The target is an intron-encoded LAGLIDADG endonuclease from the fungal group Dikarya, or possibly one domain of it.

Target sequence: MSVMTKSWLIGFTEAEGSFYIVKKGPLRLVHAFEITQKRDKIILEAIALILGIKVTTKKTYMTVVTTNSKSIENIISYYFKTMKGMKALEYRIWARSFNKKASGGFEYMTKIQNLMRNIRSIRLDKNFTKK

Its site combines the helical residues M4, T5, W8, K41, I42, I43, E45, A46, L49 and I50 with the loop residues M1, S2, R39 and D40. The binder is a 68-residue miniprotein that meets this surface with two helices and the loop between them.

Starting binder: MTRRQRALRARTRKDYELARRLEAIRERAERTPSDSPDFSPASRRFLAFRRDDVAARLRAYQRVLDAQ

Structure prediction before any mutation:
């Protein structure tokens, strides 16, 4: 894979990507990664191939999304030491917590989900105030 | 053929097949009108990478096959 392709996808993910924790059951929180586009089907197909995940078509948008542990492992590795922008702190906390989820359990994962929600909120407020 | 050799052959083939599939997407993007709902200017720039990657991956796969 060319260096230009990876550098661009890193930038695209800084702009359009989401690293988050999602509930999959009463006491089960898992890592999730998502990129959503209303139109640009072509770019999502390319991203899905690069990251080894699938394009999902919804009624009004398309998304590349996964909660699969192997896929999350691959995504963590793909972005390792590359996230330096607005979402760098979110990525780092998200990625580190993946290695600790087995020992930390549901209570730990709840704390991580709340922390990431707070960080995202602060980031969005900064974007709003810098209009 | 050893387990290590089989793994290298499989990985090199996957790399080549991935490069081919991305090139096909890039070629489709080049044929897509700039005002198409399936396409954006950012996507065109993202997918503007050289066919040289496909050729390089094919050569790598062929070298692995030849060495067996």
């Amino acid at each position: 894979m060319s260096v230009m392709t990876k550098s661009w996808l890193i930038g695209f993910t800084e702009a359009e990507g989401s690293f988050y924790i999602v509930k999959k059951g009463p006491l089960r929180l898992v890592h999730a990664f998502e990129i959503t586009q209303k139109r640009d089907k072509i770019i999502l197909e390319a991203i899905a191939l690069i990251l080894g995940i699938k394009v999902t078509t919804k009624k009004t948008y398309m998304t590349v999304v996964t909660t699969n542990s192997k896929s999350i492992e691959n995504i963590i590795s793909y972005y390792f030491k590359t996230m330096k922008g607005m979402k760098a702190l979110e990525y780092r906390i998200w990625a580190r917590s993946f290695n600790k989820k087995a020992s930390g359990g549901f209570e730990y994962m709840t704390k991580i989900q709340n922390l990431m929600r707070n960080i995202r909120s602060i980031r969005l407020d900064k974007n709003f105030t810098k209009k | 053929m050893t387990r290590r050799q089989r793994a290298l052959r499989a990985r090199t083939r996957k790399d080549y097949e991935l490069a081919r599939r991305l090139e096909a997407i890039r070629e489709r993007a080049e044929r897509t009108p700039s005002d198409s709902p399936d396409f954006s200017p950012a996507s065109r720039r993202f997918l503007a990478f050289r066919r040289d990657d496909v050729a390089a991956r094919l050569r790598a796969y062929q070298r692995v096959l030849d060495a067996q």

All structures and binding outcomes here come from computation, and none is an experimental measurement. Each trial alters the best binder so far, called the reference.

What happens with R to L at position 50, in the binder's second helix? Predicted affinity rises, and the variant becomes the reference. Arginine has no steady target contact, whereas leucine grazes target T5, A46 and I50, a largely nonpolar patch that plausibly prefers an uncharged neighbor. Binder D53 also gains contact with target M1, while binder L18 loses it.

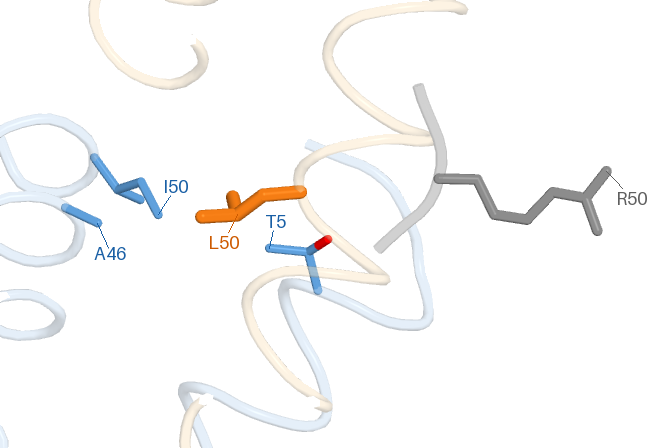
R to L at position 50 near target T5, A46 and I50, with the old binder laid onto the new pose; old side chains are gray, new ones orange and target residues blue. These views use one predicted model apiece and draw its polar contacts as dashes; some don't hold up in repeat predictions, and the text doesn't count them.

What about K to R at position 14, in the first helix? The replacement is predicted to be neutral, and the reference stays. The positive charge is preserved, and neither side chain makes steady contact with the target.

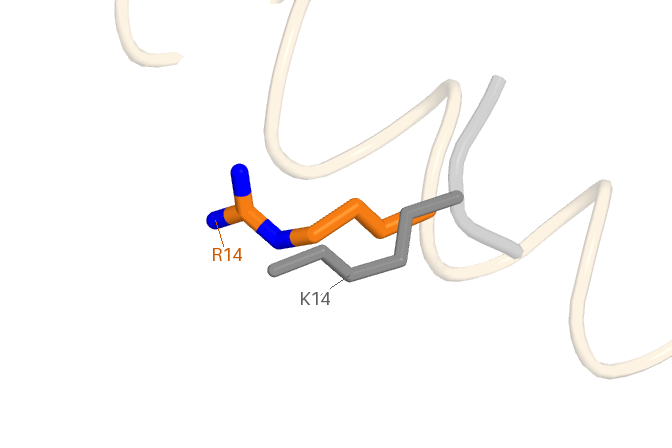
K to R at position 14, with no target residue close enough to draw.

How does the binder take I to E at position 25, R to L at 28 and T to W at 32? Predicted affinity falls sharply, and the set is dropped. In the reference, I25 lies against target E45, A46 and L49, R28 forms a salt bridge with target E45, and T32 touches target I42. The variant has no reliable pose. Removing a positive charge and adding a negative one near E45 may hurt, but no replacement is tested alone.

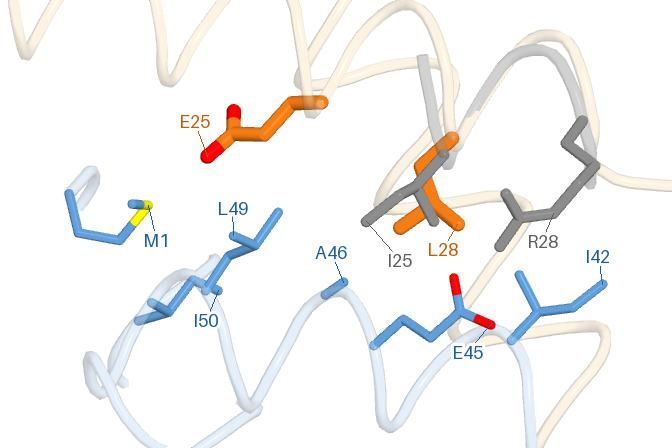
The replacements at 25 and 28 near target I42, E45, A46 and L49, with the variant laid onto the earlier pose.

And I to M at position 25, L to S at 50 and D to F at 53? Predicted affinity decreases greatly, so the reference stands. The model cannot place this variant with confidence. Serine gives up leucine's nonpolar surface, and phenylalanine cannot make the hydrogen bonds that binder D53 forms with target S2 and T5. Any of the three could contribute.

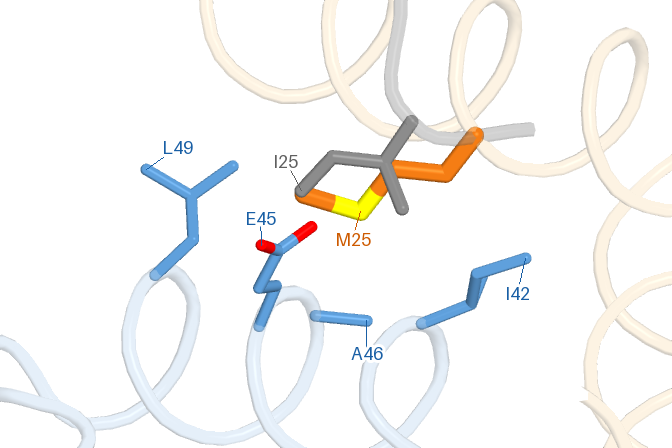
I to M at position 25, with target I42, E45, A46 and L49.

What does D to F at position 53 do alone? It is predicted to be deleterious, though less so than the triple, and is not kept. The pose is again uncertain. Aspartate rests against target M1 and S2 and hydrogen-bonds to S2 and T5, so a large nonpolar ring may be a poor fit for this polar spot.

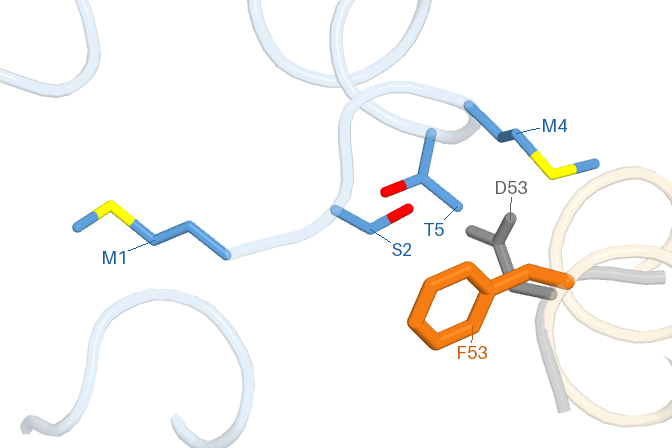
D to F at position 53, with target M1, S2, M4 and T5.

What follows from I to V at position 25, F to V at 39 and A to S at 42? Predicted affinity increases, and all three are carried forward. Binder V25 contacts target I42 in place of E45, A46 and L49, V39 keeps phenylalanine's contact with I42, and S42 newly brushes target W8. Binder L50 also settles against target T5. Smaller side chains at 25 and 39 may let the surfaces fit better, but the credit belongs to the set.

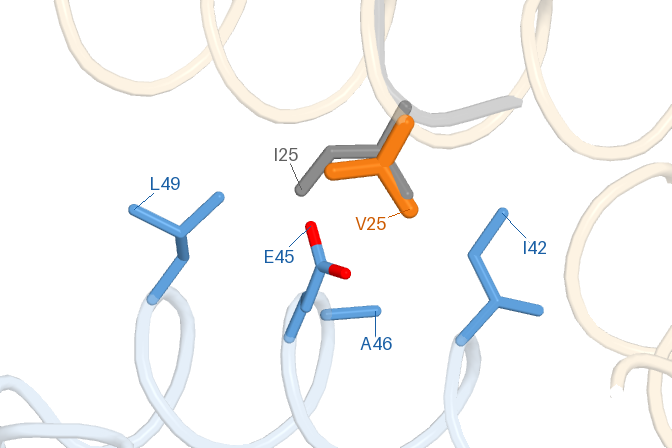
I to V at position 25, with target I42, E45, A46 and L49.

Where do L to K at position 18, L to N at 47 and L to Y at 50 lead? Predicted affinity falls steeply, and none is retained. These binder leucines cover target L49, I43 and T5, respectively, and no dependable pose emerges without them. Charged, polar or bulkier groups probably match these surfaces less well, though their effects cannot be separated.

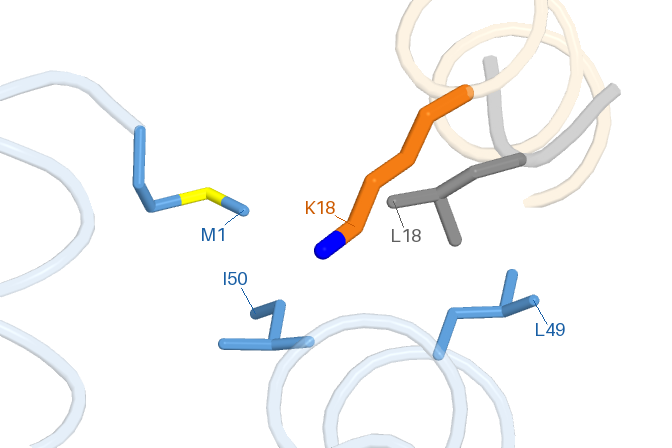
L to K at position 18, with target M1, L49 and I50.

Suppose we make R to W at position 28, S to V at 42 and S to Y at 43? The combination is predicted to be strongly deleterious and is set aside. Binder R28 pairs with target E45, S42 skims target W8, and S43 hydrogen-bonds to target D40 while touching I43. The variant's placement is unresolved, but losing the salt bridge and crowding the serine sites are plausible costs.

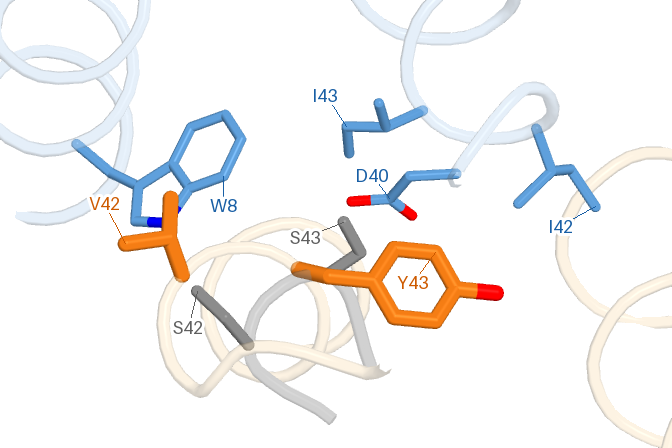
The replacements at 42 and 43 near target W8, D40, I42 and I43, with the variant laid onto the earlier pose.

What comes of P to A at position 37, V to M at 39 and F to H at 49? Predicted affinity decreases, leaving the reference unchanged. In the binder loop, A37 still touches target R39 but lacks proline's backbone hydrogen bond with target D40, and M39 only grazes target D40 and I42. H49 keeps the contact with target M4. A looser loop is one possible explanation.

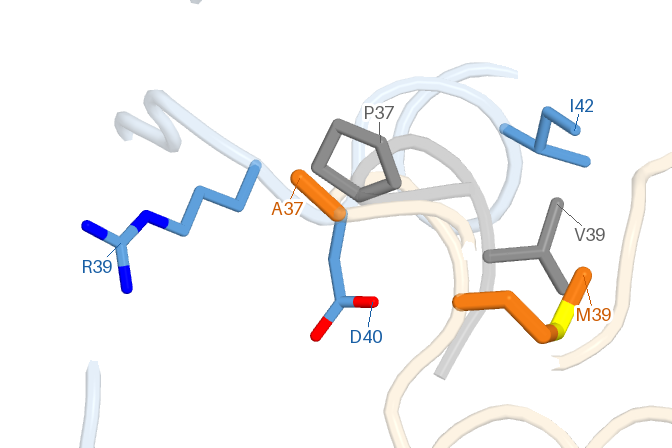
The replacements at 37 and 39, with target R39, D40 and I42.

How about F to R at position 49 by itself? Predicted affinity rises, giving a new reference. Arginine lies against target M4 just as phenylalanine does, perhaps using its hydrocarbon stem while its charge faces water. Binder D38 gains packing against target I42, but V25, R28 and A29 lose theirs, so the contacts do not clearly explain the gain.

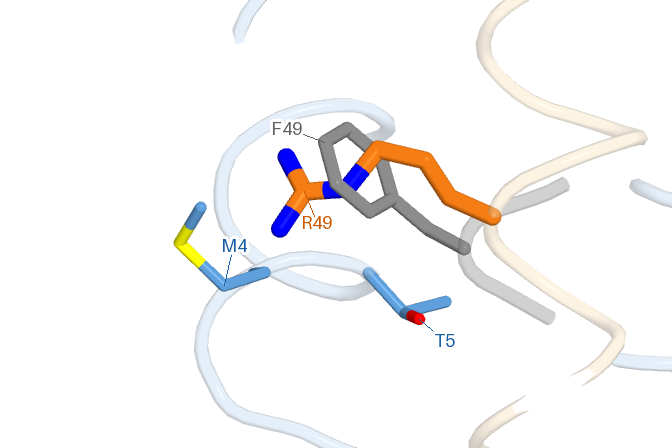
F to R at position 49, with target M4 and T5.

What is the effect of T to D at position 12, R to E at 21 and F to Y at 46? Together they are predicted to be deleterious and are discarded. Position 12 stays clear of the target, binder E21 still touches target L49, and Y46 still meets target T5, W8 and I43. Added negative charge might be unfavorable near target E45, but the contacts reveal no cause.

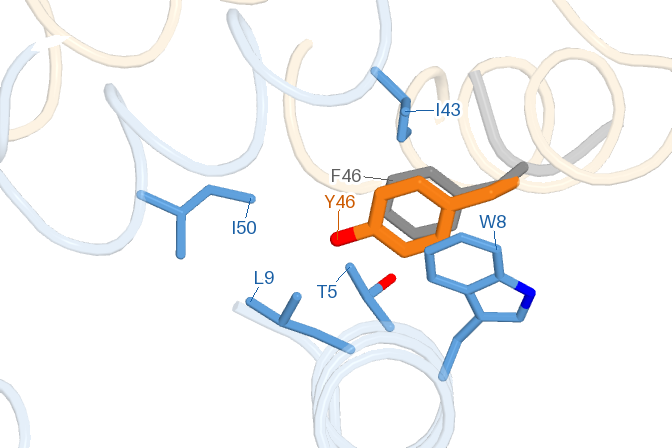
F to Y at position 46, with target T5, W8, L9, I43 and I50.

And R to Y at position 26, S to K at 34 and A to P at 55? This set is predicted to be beneficial and becomes the reference. None of these positions contacts the target steadily, before or after, and binder D53 even loses hydrogen bonds to target S2 and T5. The effect may work through the binder's own shape, since the contacts do not account for it.

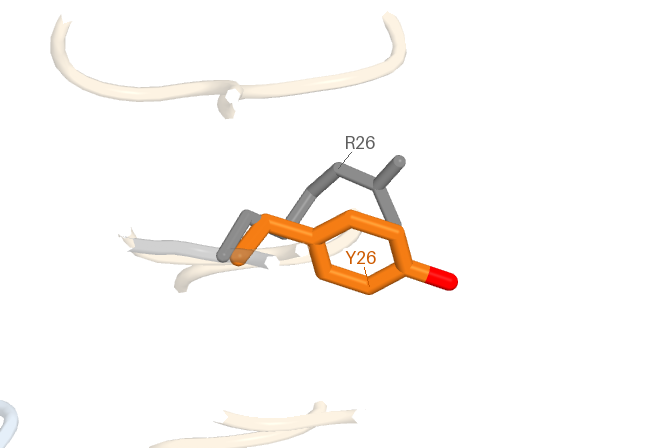
R to Y at position 26, with no target residue close enough to draw.

What does V to S at position 39 bring? Predicted affinity is about unchanged, so valine stays. Serine trades valine's packing on target I42 for light contact with D40 and I42, while binder A29 picks up contact with I42. This loop position apparently does not need a hydrophobic side chain.

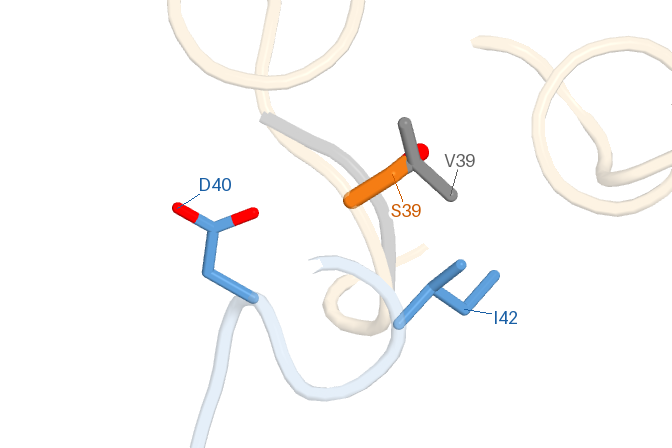
V to S at position 39, with target D40 and I42.

How does S to M at position 43 fare? Predicted affinity falls, and serine is retained. Methionine reaches target W8 as well as D40 and I43, but cannot supply serine's hydrogen bond to D40. Binder S40 also stops packing against that aspartate. The extra nonpolar contact seems a poor exchange for a small polar partner beside a carboxylate.

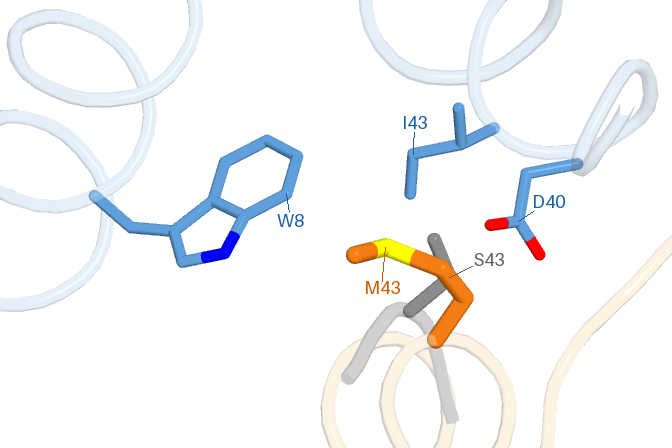
S to M at position 43, with target W8, D40 and I43.

What if we combine L to W at position 22, S to R at 43 and F to Y at 46? Predicted affinity decreases sharply, and the reference holds. Binder L22 normally fits against target A46, L49 and I50, S43 against target D40 and I43, and F46 against target T5, W8, I43 and I50. All three grow, and no trustworthy pose results, which suggests crowding.

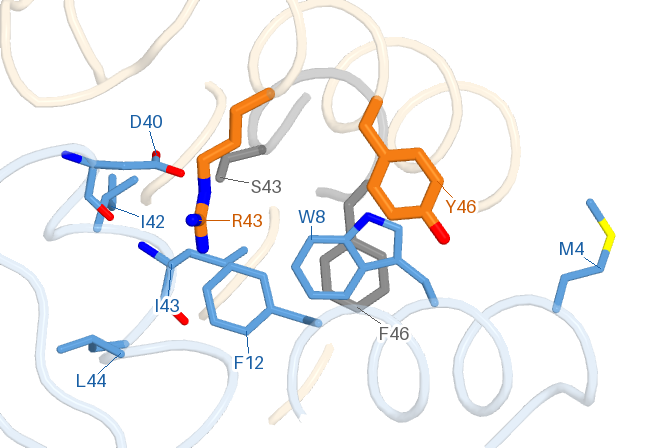
The replacements at 43 and 46 near target W8, D40, I42 and I43, with the variant laid onto the earlier pose.

What does F to Y at position 46 do alone? It is predicted to be neutral and is not adopted. The ring keeps target T5, W8 and I43, loses I50, and gains a hydrogen bond to the backbone of T5. This suggests that the losses in both triples containing it depend on the accompanying replacements.

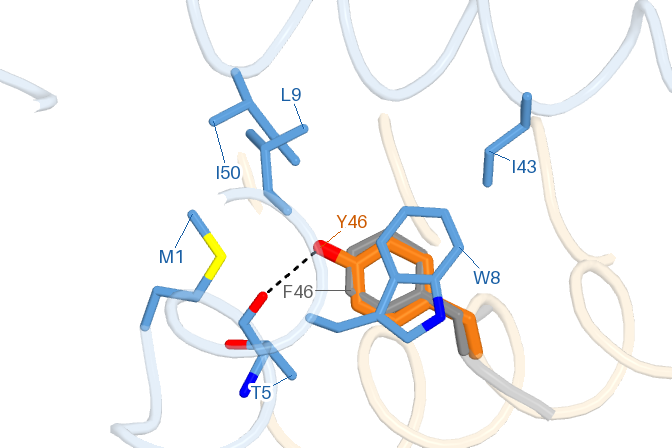
F to Y at position 46, with target M1, T5, W8, L9, I43 and I50.

And R to M at position 21? Predicted affinity holds steady, and arginine remains. Both side chains lie against target L49, so the contact probably relies on their nonpolar length more than on a positive charge.

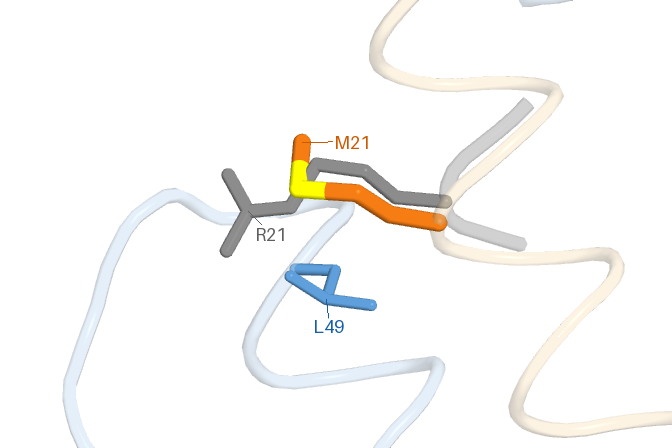
R to M at position 21, with target L49.

What happens with L to N at position 18? Predicted affinity decreases, so leucine stays. Asparagine hydrogen-bonds to the backbone of target L49 but gives up leucine's packing on M1 and L49, and binder L22 loses target I50. Here, unlike beside D40, nonpolar contact appears to be worth more than a hydrogen bond.

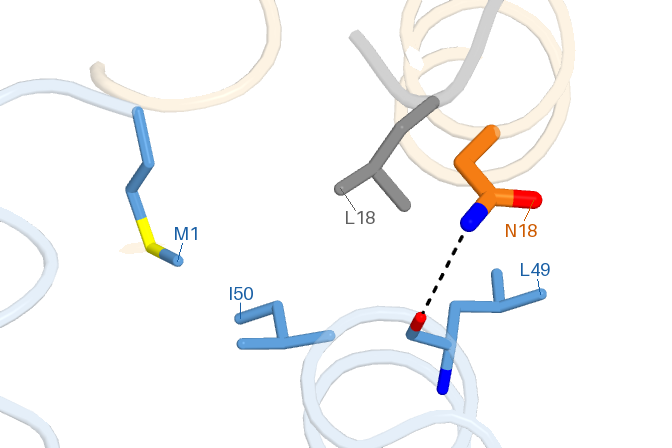
L to N at position 18, with target M1, L49 and I50.

What follows from L to T at position 22, L to F at 47 and L to E at 50? The set is predicted to be strongly deleterious and is not kept. Binder T22 retains target L49 but loses A46 and I50. F47 adds target I42 to its contact with I43, and E50 adds a hydrogen bond to target T5. Lost hydrophobic cover and a charge near nonpolar residues may outweigh these gains, though no single cause is isolated.

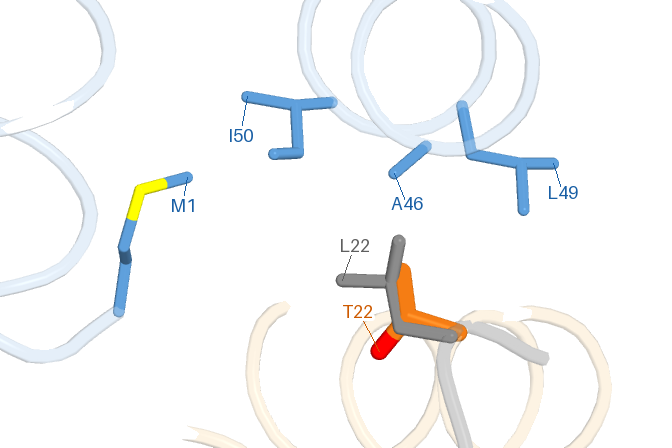
L to T at position 22, with target M1, A46, L49 and I50.

The best design overall is the reference from trial 12, carrying Y26, V25, K34, V39, S42, R49, L50 and P55 as its replacements. Its predicted affinity is far above that of the start, and its modelled interface is confident.

Final binder: MTRRQRALRARTRKDYELARRLEAVYERAERTPKDSPDVSPSSRRFLARLRDDVPARLRAYQRVLDAQ

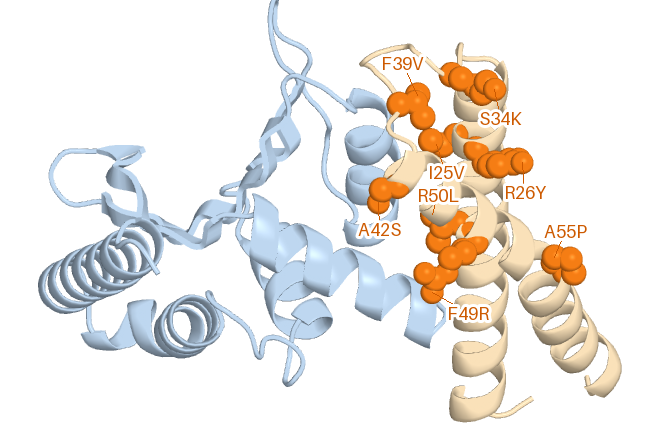
The whole final complex, with the target pale blue, the binder pale orange and side chains that differ from the start as orange spheres.

What does this target want from a binder? The predictions favor leucines at binder positions 18, 22, 47 and 50, covering target M1, T5, I43, A46, L49 and I50, and an aromatic ring at 46 against target W8. They favor a small hydrogen-bonding residue at 43, which joins binder S40 in engaging target D40. The best design also keeps R28 paired with target E45, V25 on target I42, and backbone hydrogen bonds from P37 and D38 to target D40, K41 and I42, although no single replacement tests these features.

Arginine is favored over phenylalanine at binder position 49, while 14, 21 and 39 tolerate the single replacements tried. The predictions argue against bulk at 43, phenylalanine at 53 and asparagine at 18. Less directly, through combined trials, they also argue against trading the other interface leucines for polar or larger residues.